Nanobody design against late control protein D from Clostridium

The target is Clostridium late control protein D, or possibly one domain of it: MGEIHALRVKSPYKLMRIVDIKIENKPNEHGYLYLKCLIDDSINFKSTINASTDDKICVYEELDDEGSININKVNERNSKILFNGIVQNVRTTNVNEIYYLEIQALTSSFELDIKEKSRSFQNVNMIYDELIAQILKDYPDFTFTQSVGKGQKINKPLFQYKETDWNFIKRAVSELKAELYCDIINLNNMFYFGIPQEHNYTL

The starting nanobody, numbered sequentially like the target, is: QVQLQESGGGLVQPGGSLRLSCAASGSISRDYSMGWYRQAPGKQREPVAISRDSGDTQYAEPVKGRFTISRDNAQNKVYLQMNSLKPEDTAVYYCWLLDIEEEKASWGQGTQVTVSS

Predicted structure:
């Protein structure tokens, strides 16, 4: 199985070999990456490898065909993205003079899950489309797509009390017996309200 | 196992030059980094120069511009050309190899470099 050695990482860090990887993409949760890589930058080990705000990370699989060997453009076009997101934490470790970097990353949806707010939405004639758009006014680069509740009225007051916008939107979509979904492939500021619909399937 | 053999150390006057070499033998994966550390008396071992499997090199600040690392991949050897030597370069110099596939570091026994008038 050449699974792990076929994987590549695009990041601001100098990484040698992927030692361990875990990608999770569960309903109602942000997409999650754990990555452990070998590093050999012992000269700068103590000086710092720190996550900075908005460090991006992309894990992809090179799709090799018929002996295309040296062309970077060809390699990039022949790749399958497995995860694209924002670094949340990096940790360096040293085991018997072997240096590793452990990285945790989330999809950009996590921006909605940072600040707790309290507010109410008392217009029962508001539709879910408008509710989500109102919430996203605080996130001007964010959008959403909707597969449930299109044009449907909330039909009752909704209260956000000491909870994040992400958690509040999760409660709203649960009223429609559905979940939120994240895009782990494209580094887009978006989420899905209900299961994504690609070929008019209900899965 | 990987075995590392250093050579080229010795006594030299300030401003002089030395060239260290290190030969790696044994079971070595295709992808590996090699380099040099040094340890002065009473001090911690510190990295000096690294030659990565990619061809990239990196130097500790005190030796930049004076030391040059080079590598012979066909013979699994690494060299350290040390110019403009200073008394503070006096140390035991250790060859180091990181086998990337096996995630294993190996060390040589060290070679003494003494810079004294």
């Amino acid at each position: 199985m050449g699974e792990i050695h076929a994987l590549r990482v695009k990041s601001p860090y100098k990484l040698m070999r992927i030692v361990d990887i875990k990608i999770e993409n569960k309903p109602n949760e942000h997409g999650y990456l754990y990555l452990k890589c070998l590093i050999d930058d012992s000269i700068n080990f103590k000086s710092t490898i720190n996550a900075s705000t908005d460090d991006k990370i992309c894990v992809y699989e090179e799709l090799d065909d018929e002996g295309s060997i040296n062309i970077n453009k060809v390699n990039e076009r022949n790749s399958k993205i497995l995860f694209n997101g924002i670094v949340q934490n990096v940790r360096t470790t040293n085991v018997n003079e072997i240096y590793y970097l452990e990285i945790q990353a989330l999809t950009s949806s996590f921006e909605l899950d940072i600040k707790e707010k309290s507010r109410s939405f008392q217009n029962v004639n508001m539709i879910y489309d408008e509710l989500i758009a109102q919430i996203l006014k605080d996130y001007p680069d964010f959008t959403f797509t909707q597969s449930v509740g299109k044009g449907q009225k909330i039909n009752k007051p909704l209260f956000q009390y000491k909870e994040t916008d992400w958690n509040f939107i999760k409660r709203a979509v649960s009223e429609l017996k559905a979940e939120l979904y994240c895009d782990i492939i494209n580094l887009n500021n978006m989420f899905y309200f209900g299961i994504p619909q690609e070929h008019n399937y209900t899965l | 196992q990987v075995q590392l053999q250093e050579s080229g150390g010795g006594l030299v006057q300030p401003g002089g030059s030395l060239r260290l070499s290190c030969a790696a033998s044994g079971s070595i994966s295709r992808d590996y980094s090699m380099g040099w550390y040094r340890q002065a008396p009473g001090k911690q071992r510190e990295p000096v120069a690294i030659s990565r499997d990619s061809g990239d090199t990196q130097y500790a600040e005190p030796v930049k511009g004076r030391f040059t690392i080079s590598r012979d991949n066909a013979q699994n050897k690494v060299y350290l050309q040390m110019n403009s030597l200073k008394p503070e370069d006096t140390a035991v110099y250790y060859c180091w190899l990181l086998d990337i596939e096996e995630e294993k570091a190996s060390w040589g026994q060290g070679t003494q470099v003494t810079v004294s008038s």

Every structure and every mutation's effect here is computed, not measured.

1. We begin with R52P/Y59S: probably a worse binder than the template, our best design so far. In the template, R52 of CDR2 forms salt bridges with target D40 and D41, while Y59 only grazes target I43. Proline offers no charge and constrains the backbone, which may matter, but the variant cannot be placed reliably.

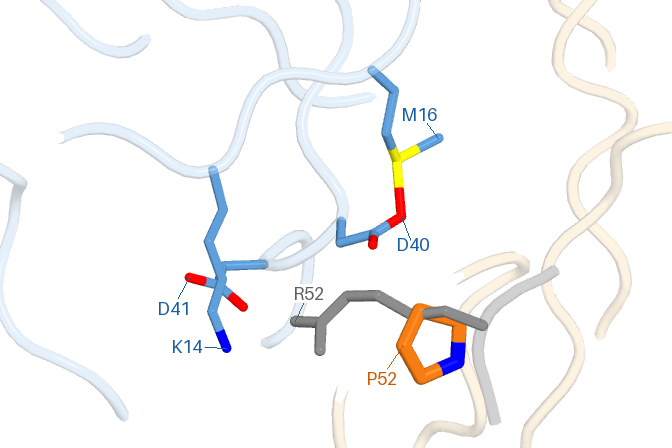
R52P is shown near target K14, M16, D40 and D41, with the old side chain gray, the new one orange and target residues blue. Dashes in these pictures mark polar contacts in a single prediction; the text follows the consensus of the predictions, so the two can differ.

2. Benchmarked against the template, Q58R/Y59N ranks lower for predicted binding. Q58 in CDR2 hydrogen-bonds to target D41 and rests against target I43. Arginine might be too long for that spot, though Y59 changes too and no dependable pose emerges.

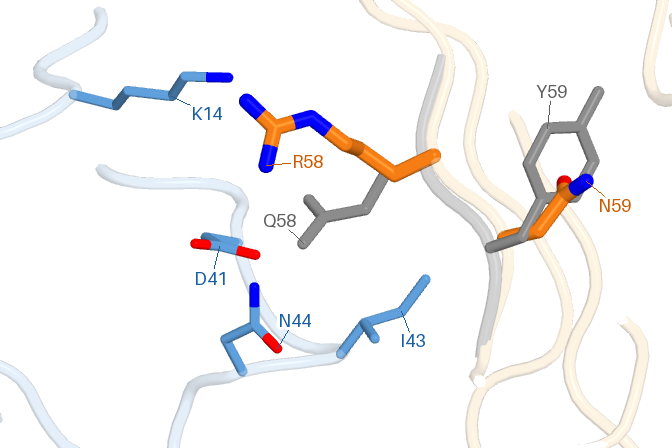
Q58R/Y59N is overlaid on the earlier pose, near target K14, D41, I43 and N44.

3. S33R/I50V/R52L is likely detrimental to binding, relative to the template. S33 in CDR1 hydrogen-bonds to target D40, and I50 in CDR2 leans on target I43. The variant's placement is uncertain, but bulky arginine may crowd D40, while leucine cannot replace the salt bridges of R52.

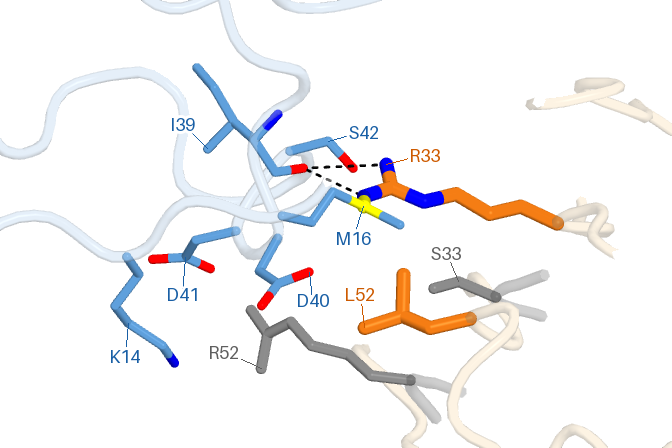
S33R and R52L appear with target K14, M16, D40 and D41.

4. The predicted effect of D56Q/Y59R/E103Q on binding, judged against the template, is a reduction. D56 and Y59 hardly reach the target, but E103 in CDR3 hydrogen-bonds to target Y100. Neutral glutamine may be a weaker acceptor, although we have no trustworthy pose to check.

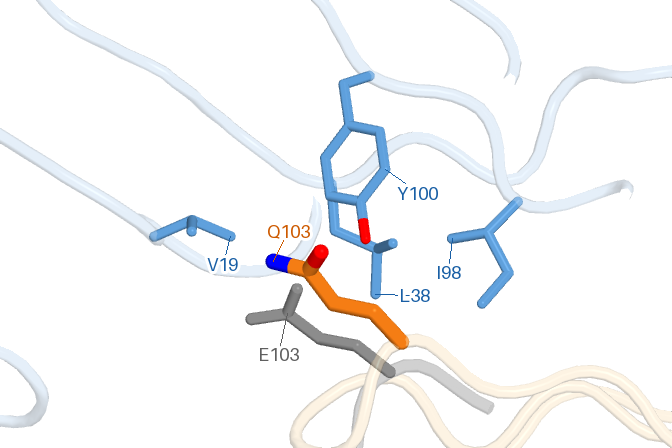
E103Q is overlaid on the earlier pose, near target L38, I98 and Y100.

5. Next, I100V/E101L/A105G: probably a worse binder. The nanobody's I100 sits against M16, R17 and L38 on the target's strands, while its CDR3 neighbours E101 and A105 make only glancing contact. Valine may fill that patch less well, but the binding mode is unresolved.

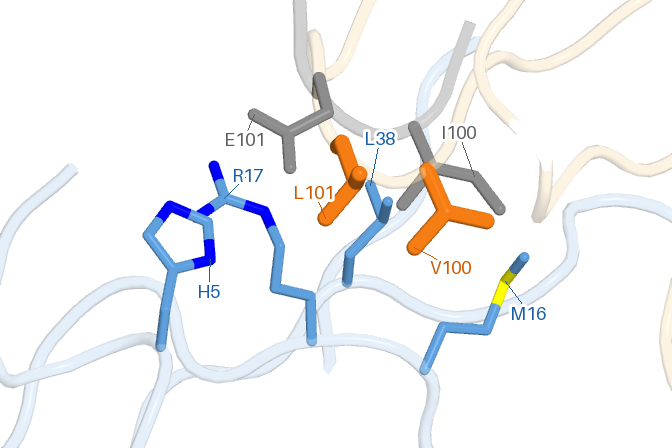
I100V/E101L appears with target M16, R17 and L38.

6. Compared with the template, S33N/R52E/L98F ranks lower for predicted binding. All three original side chains contact target D40. No convincing pose results, but glutamate at 52 would face the like-charged D40 and D41, and phenylalanine may be too bulky at CDR3 position 98.

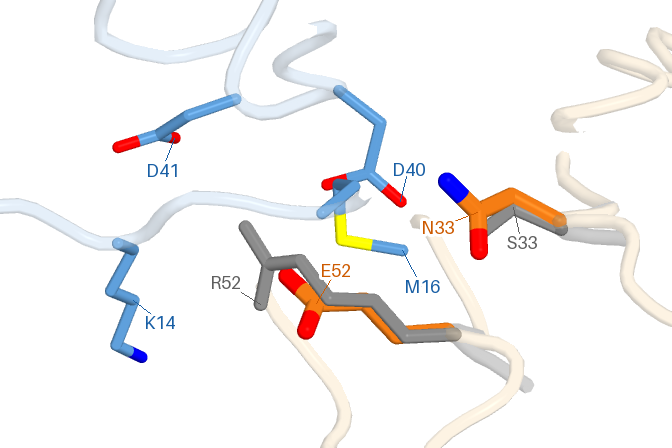
R52E and S33N are overlaid on the earlier pose, near target K14, D40 and D41.

7. R30S/I100L/K104Y is likely to weaken binding relative to the template. R30 has no consistent contact, and K104 just brushes target I98. That makes I100L the suspect, since leucine branches differently and may fit target M16 and L38 less well, but the complex is too uncertain to tell.

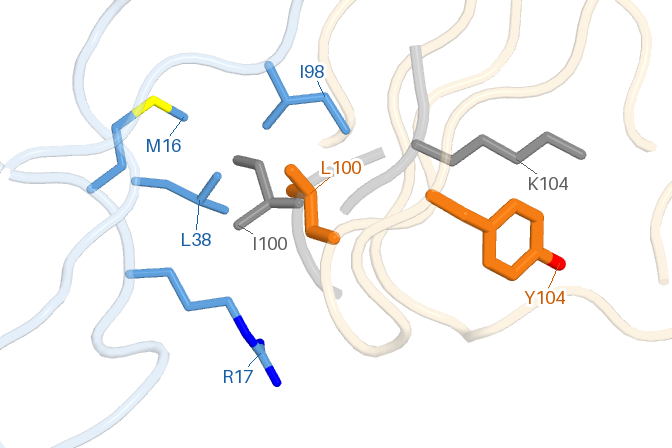
I100L and K104Y appear with target M16, R17, L38 and I98.

8. The computed effect of S33N/R52Y/Q58E on binding is a reduction from the template. All three original residues make polar contacts with target D40 or D41. This combination removes a positive charge and adds a negative one beside those acids, a plausible problem, though no reliable pose confirms it.

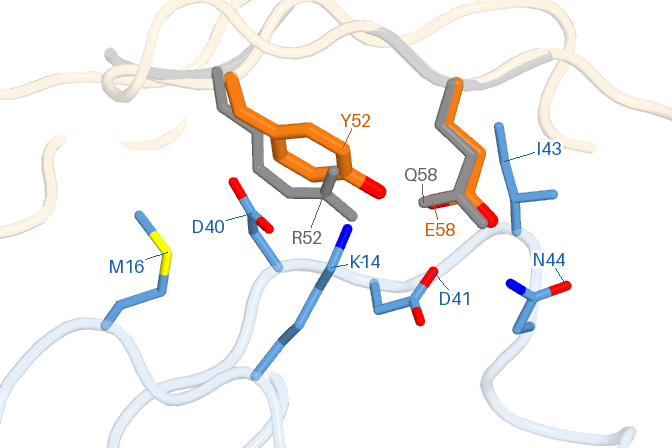
Q58E and R52Y are overlaid on the earlier pose, near target K14, D40, D41 and I43.

9. Now I100W/E101W/E103L: probably a worse binder. Tryptophans may overcrowd CDR3 where it meets target M16, R17 and L38, and leucine cannot keep the hydrogen bond from E103 to target Y100. The variant finds no clear placement.

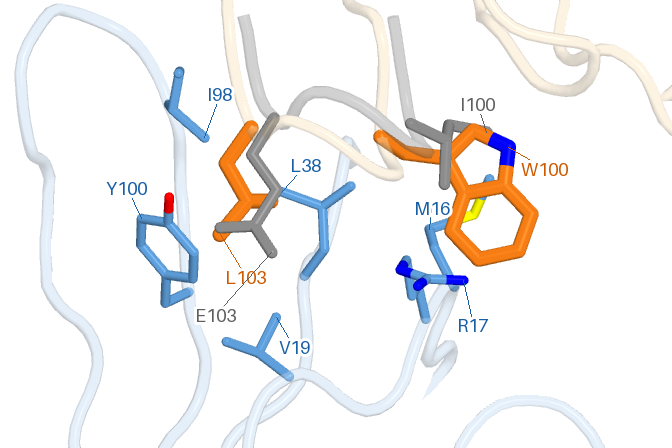
I100W and E103L are overlaid on the earlier pose, near target M16, R17, L38 and Y100.

10. Set against the template, still our starting sequence, I50V/E103I ranks lower for predicted binding. Valine shortens the side chain touching target I43, and isoleucine offers target Y100 no polar partner. With the pose undetermined, either could be responsible.

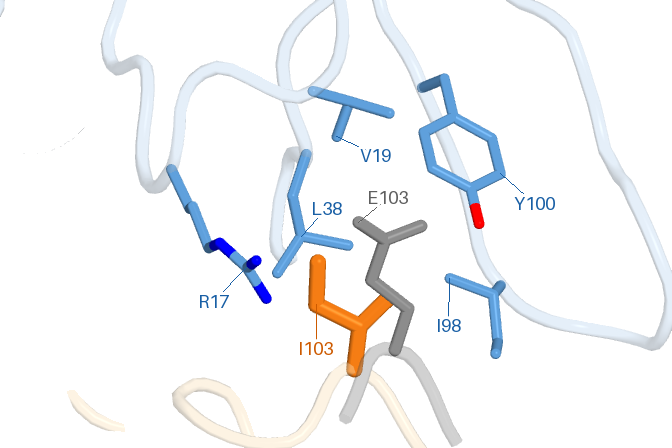
E103I appears with target R17, L38, I98 and Y100.

11. S54D/Q58N is likely beneficial for binding, relative to the template. S54 in CDR2 has no lasting contact, whereas D54 forms a salt bridge with target K14. The shorter N58 keeps the hydrogen bond to target D41 and adds one to target N44, giving up the I43 contact. R52 now lies against target K14 too. Either mutation may account for the gain, and both enter the template.

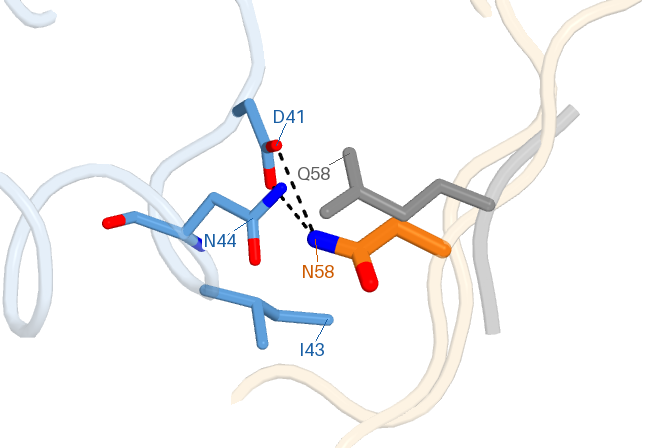
Q58N appears with target D41, I43 and N44.

12. The predicted effect of D31R/R52Y/A105R on binding, judged against this new template, is an improvement. Where D31 had no stable contact, R31 in CDR1 hydrogen-bonds to the backbone of target M16 and I69. Y52 gives up the salt bridges to target D40 and D41, but removes a like charge beside target K14 and lies against K14, M16 and D40. R105 trades alanine's contact with target I98 for a salt bridge to D40 and a hydrogen bond to the E97 backbone. Elsewhere, D54 gains a hydrogen bond to target N70, and L98 loses touch with target L38. R52Y also appeared in variant 8, so its context seems to matter, perhaps because R105 now supplies the charge for D40. All three mutations are kept.

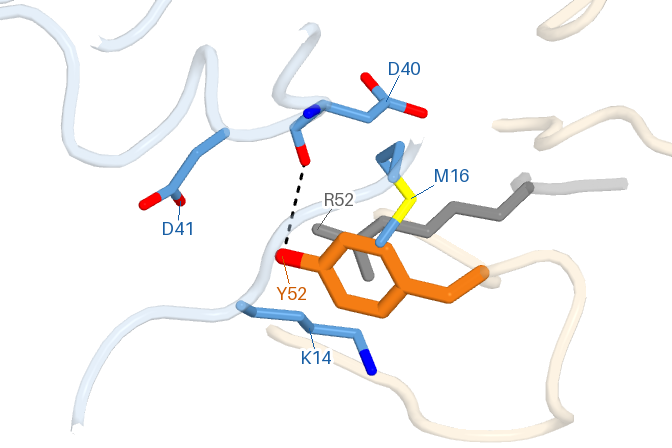
R52Y appears with target K14, M16, D40 and D41.

13. Then D56R/N58V/L98G: probably a much worse binder. In the current template, D56 forms a salt bridge with target K14, L98 rests on target D40, and N58 is only marginally engaged. Arginine could repel the lysine and glycine could leave a gap, but no credible pose is available.

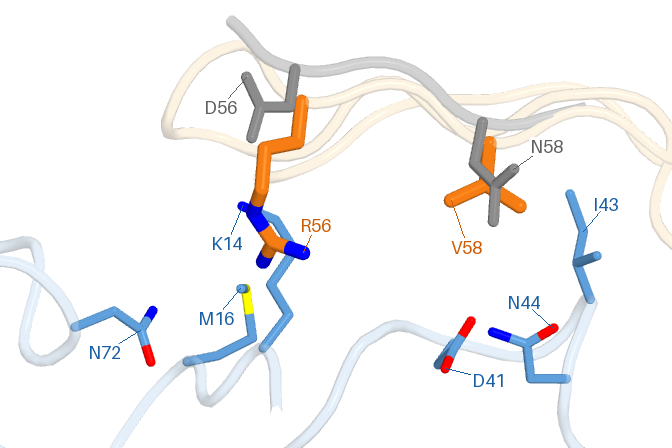
D56R and N58V are overlaid on the earlier pose, near target K14, D41, I43 and N44.

14. Benchmarked against the template, R31W/D54T ranks far lower for predicted binding. Tryptophan is unlikely to reproduce the hydrogen bonds from R31 to the target backbone, and threonine lacks the charge that pairs D54 with target K14. Both explanations are tentative, as the placement is unreliable.

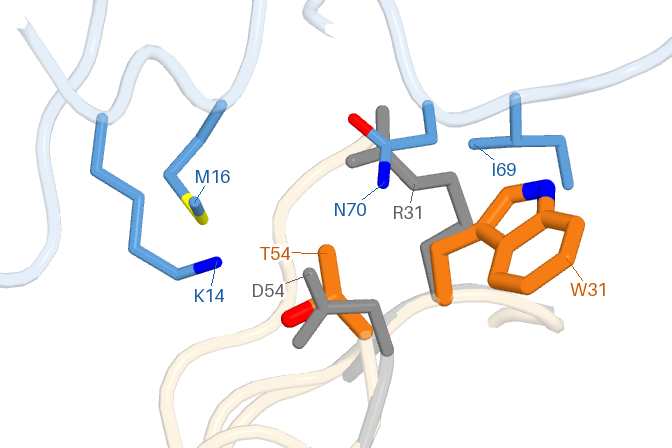
R31W/D54T is overlaid on the earlier pose, near target K14, M16, I69 and N70.

15. D54A/I100L/R105A is likely very detrimental to binding, relative to the template. The alanines remove the side chains that form salt bridges with target K14 and D40, and leucine reshapes the contact with target M16 and L38. No pose is well supported, and we cannot apportion the loss.

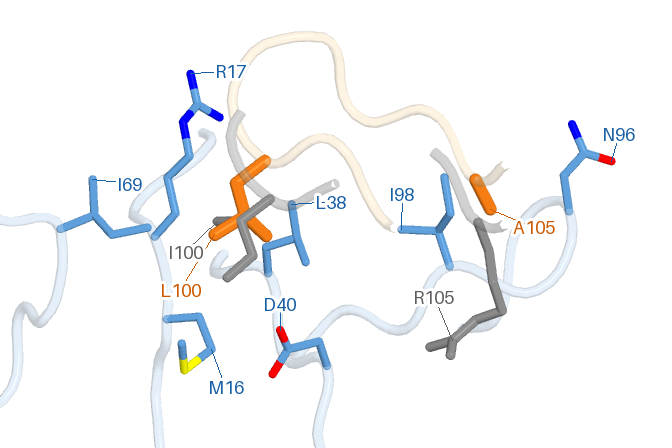
I100L and R105A appear with target M16, R17, L38 and D40.

16. The expected effect of S33N/E101D/E102K on binding, against the template, is an improvement. N33 preserves serine's hydrogen bond to target D40, so asparagine, seen in variants 6 and 8, is tolerated here. E101 only skimmed target R17, but the shorter D101 forms a salt bridge with it, plausibly helping. Position 102 has no regular contact before or after. Framework R45 also gains a salt bridge to target E97, and D56 settles against target K14. All three mutations join the template.

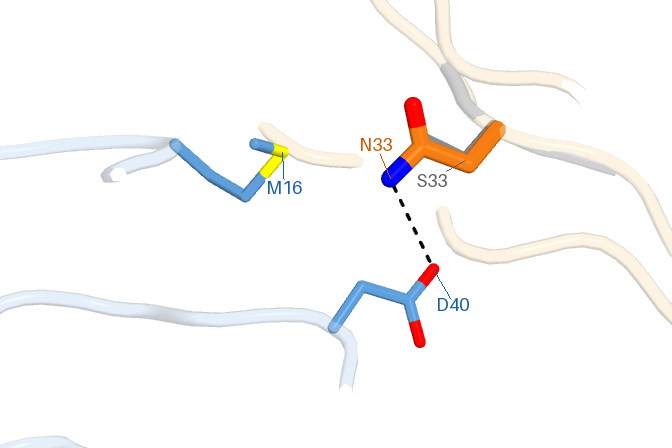
S33N appears with target M16 and D40.

17. D54E/Y59F/R105M: probably a much worse binder. The longer E54 keeps the salt bridge to target K14 but loses the hydrogen bond to target N70, and F59 only grazes target I43. Uncharged M105 loses arginine's links to target D40 and the E97 backbone. Elsewhere, R31 leaves target I69 and approaches the like-charged target R17, while R45 loses target E97. The loss of this polar network probably explains the drop.

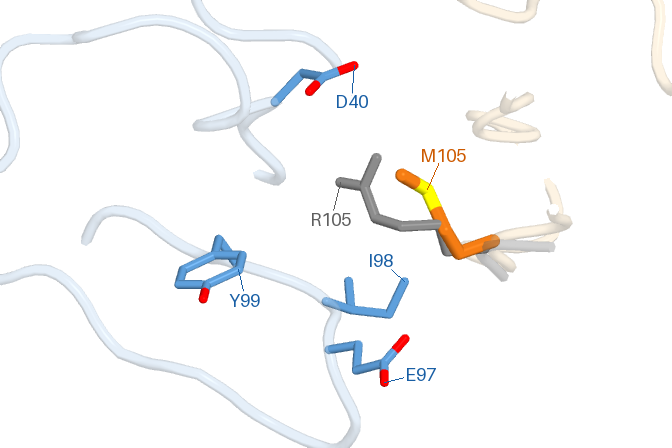
R105M appears with target D40, E97, I98 and Y99.

The best design overall is variant 16, carrying D31R/S33N/R52Y/S54D/Q58N/E101D/E102K/A105R. It has a confidently modelled interface and is predicted to bind far better than the start: QVQLQESGGGLVQPGGSLRLSCAASGSISRRYNMGWYRQAPGKQREPVAISYDDGDTNYAEPVKGRFTISRDNAQNKVYLQMNSLKPEDTAVYYCWLLDIDKEKRSWGQGTQVTVSS

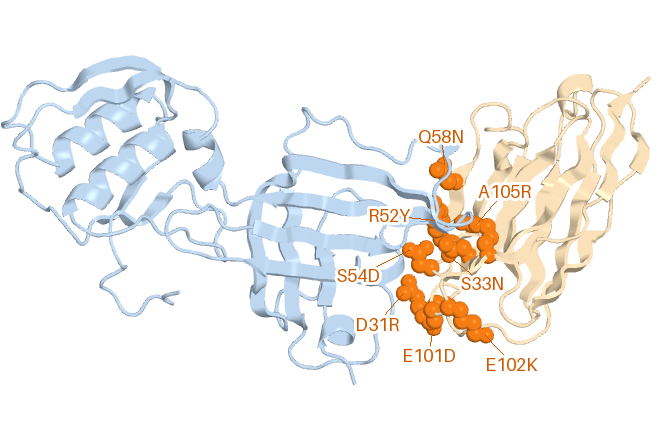
The final complex shows the target in pale blue, the nanobody in pale orange and the changed side chains as orange spheres.

So what does this target want? Mutations always came in groups, so individual roles are inferred, but the predictions favor matched charges. Target D40 is the hub, met by a positive side chain at nanobody position 105 and a small hydrogen-bonding one at 33, with I50, W96 and L98 alongside. Target K14 takes aspartates at 54 and 56, and target R17 takes acids at 101 and 103, the latter also bonding to target Y100. Arginines at 31 and 45 reach the target's M16 and I69 backbone and its E97, respectively. For shape, the predictions favor tyrosine at 52 against target K14 and M16, in the company of R105, and isoleucine at 100 against target M16 and L38.

They disfavor combinations that add acids beside target D40 and D41, put a positive charge at 56 facing target K14, strip the charge from 54, 103 or 105, or change the size or branching of L98 and I100.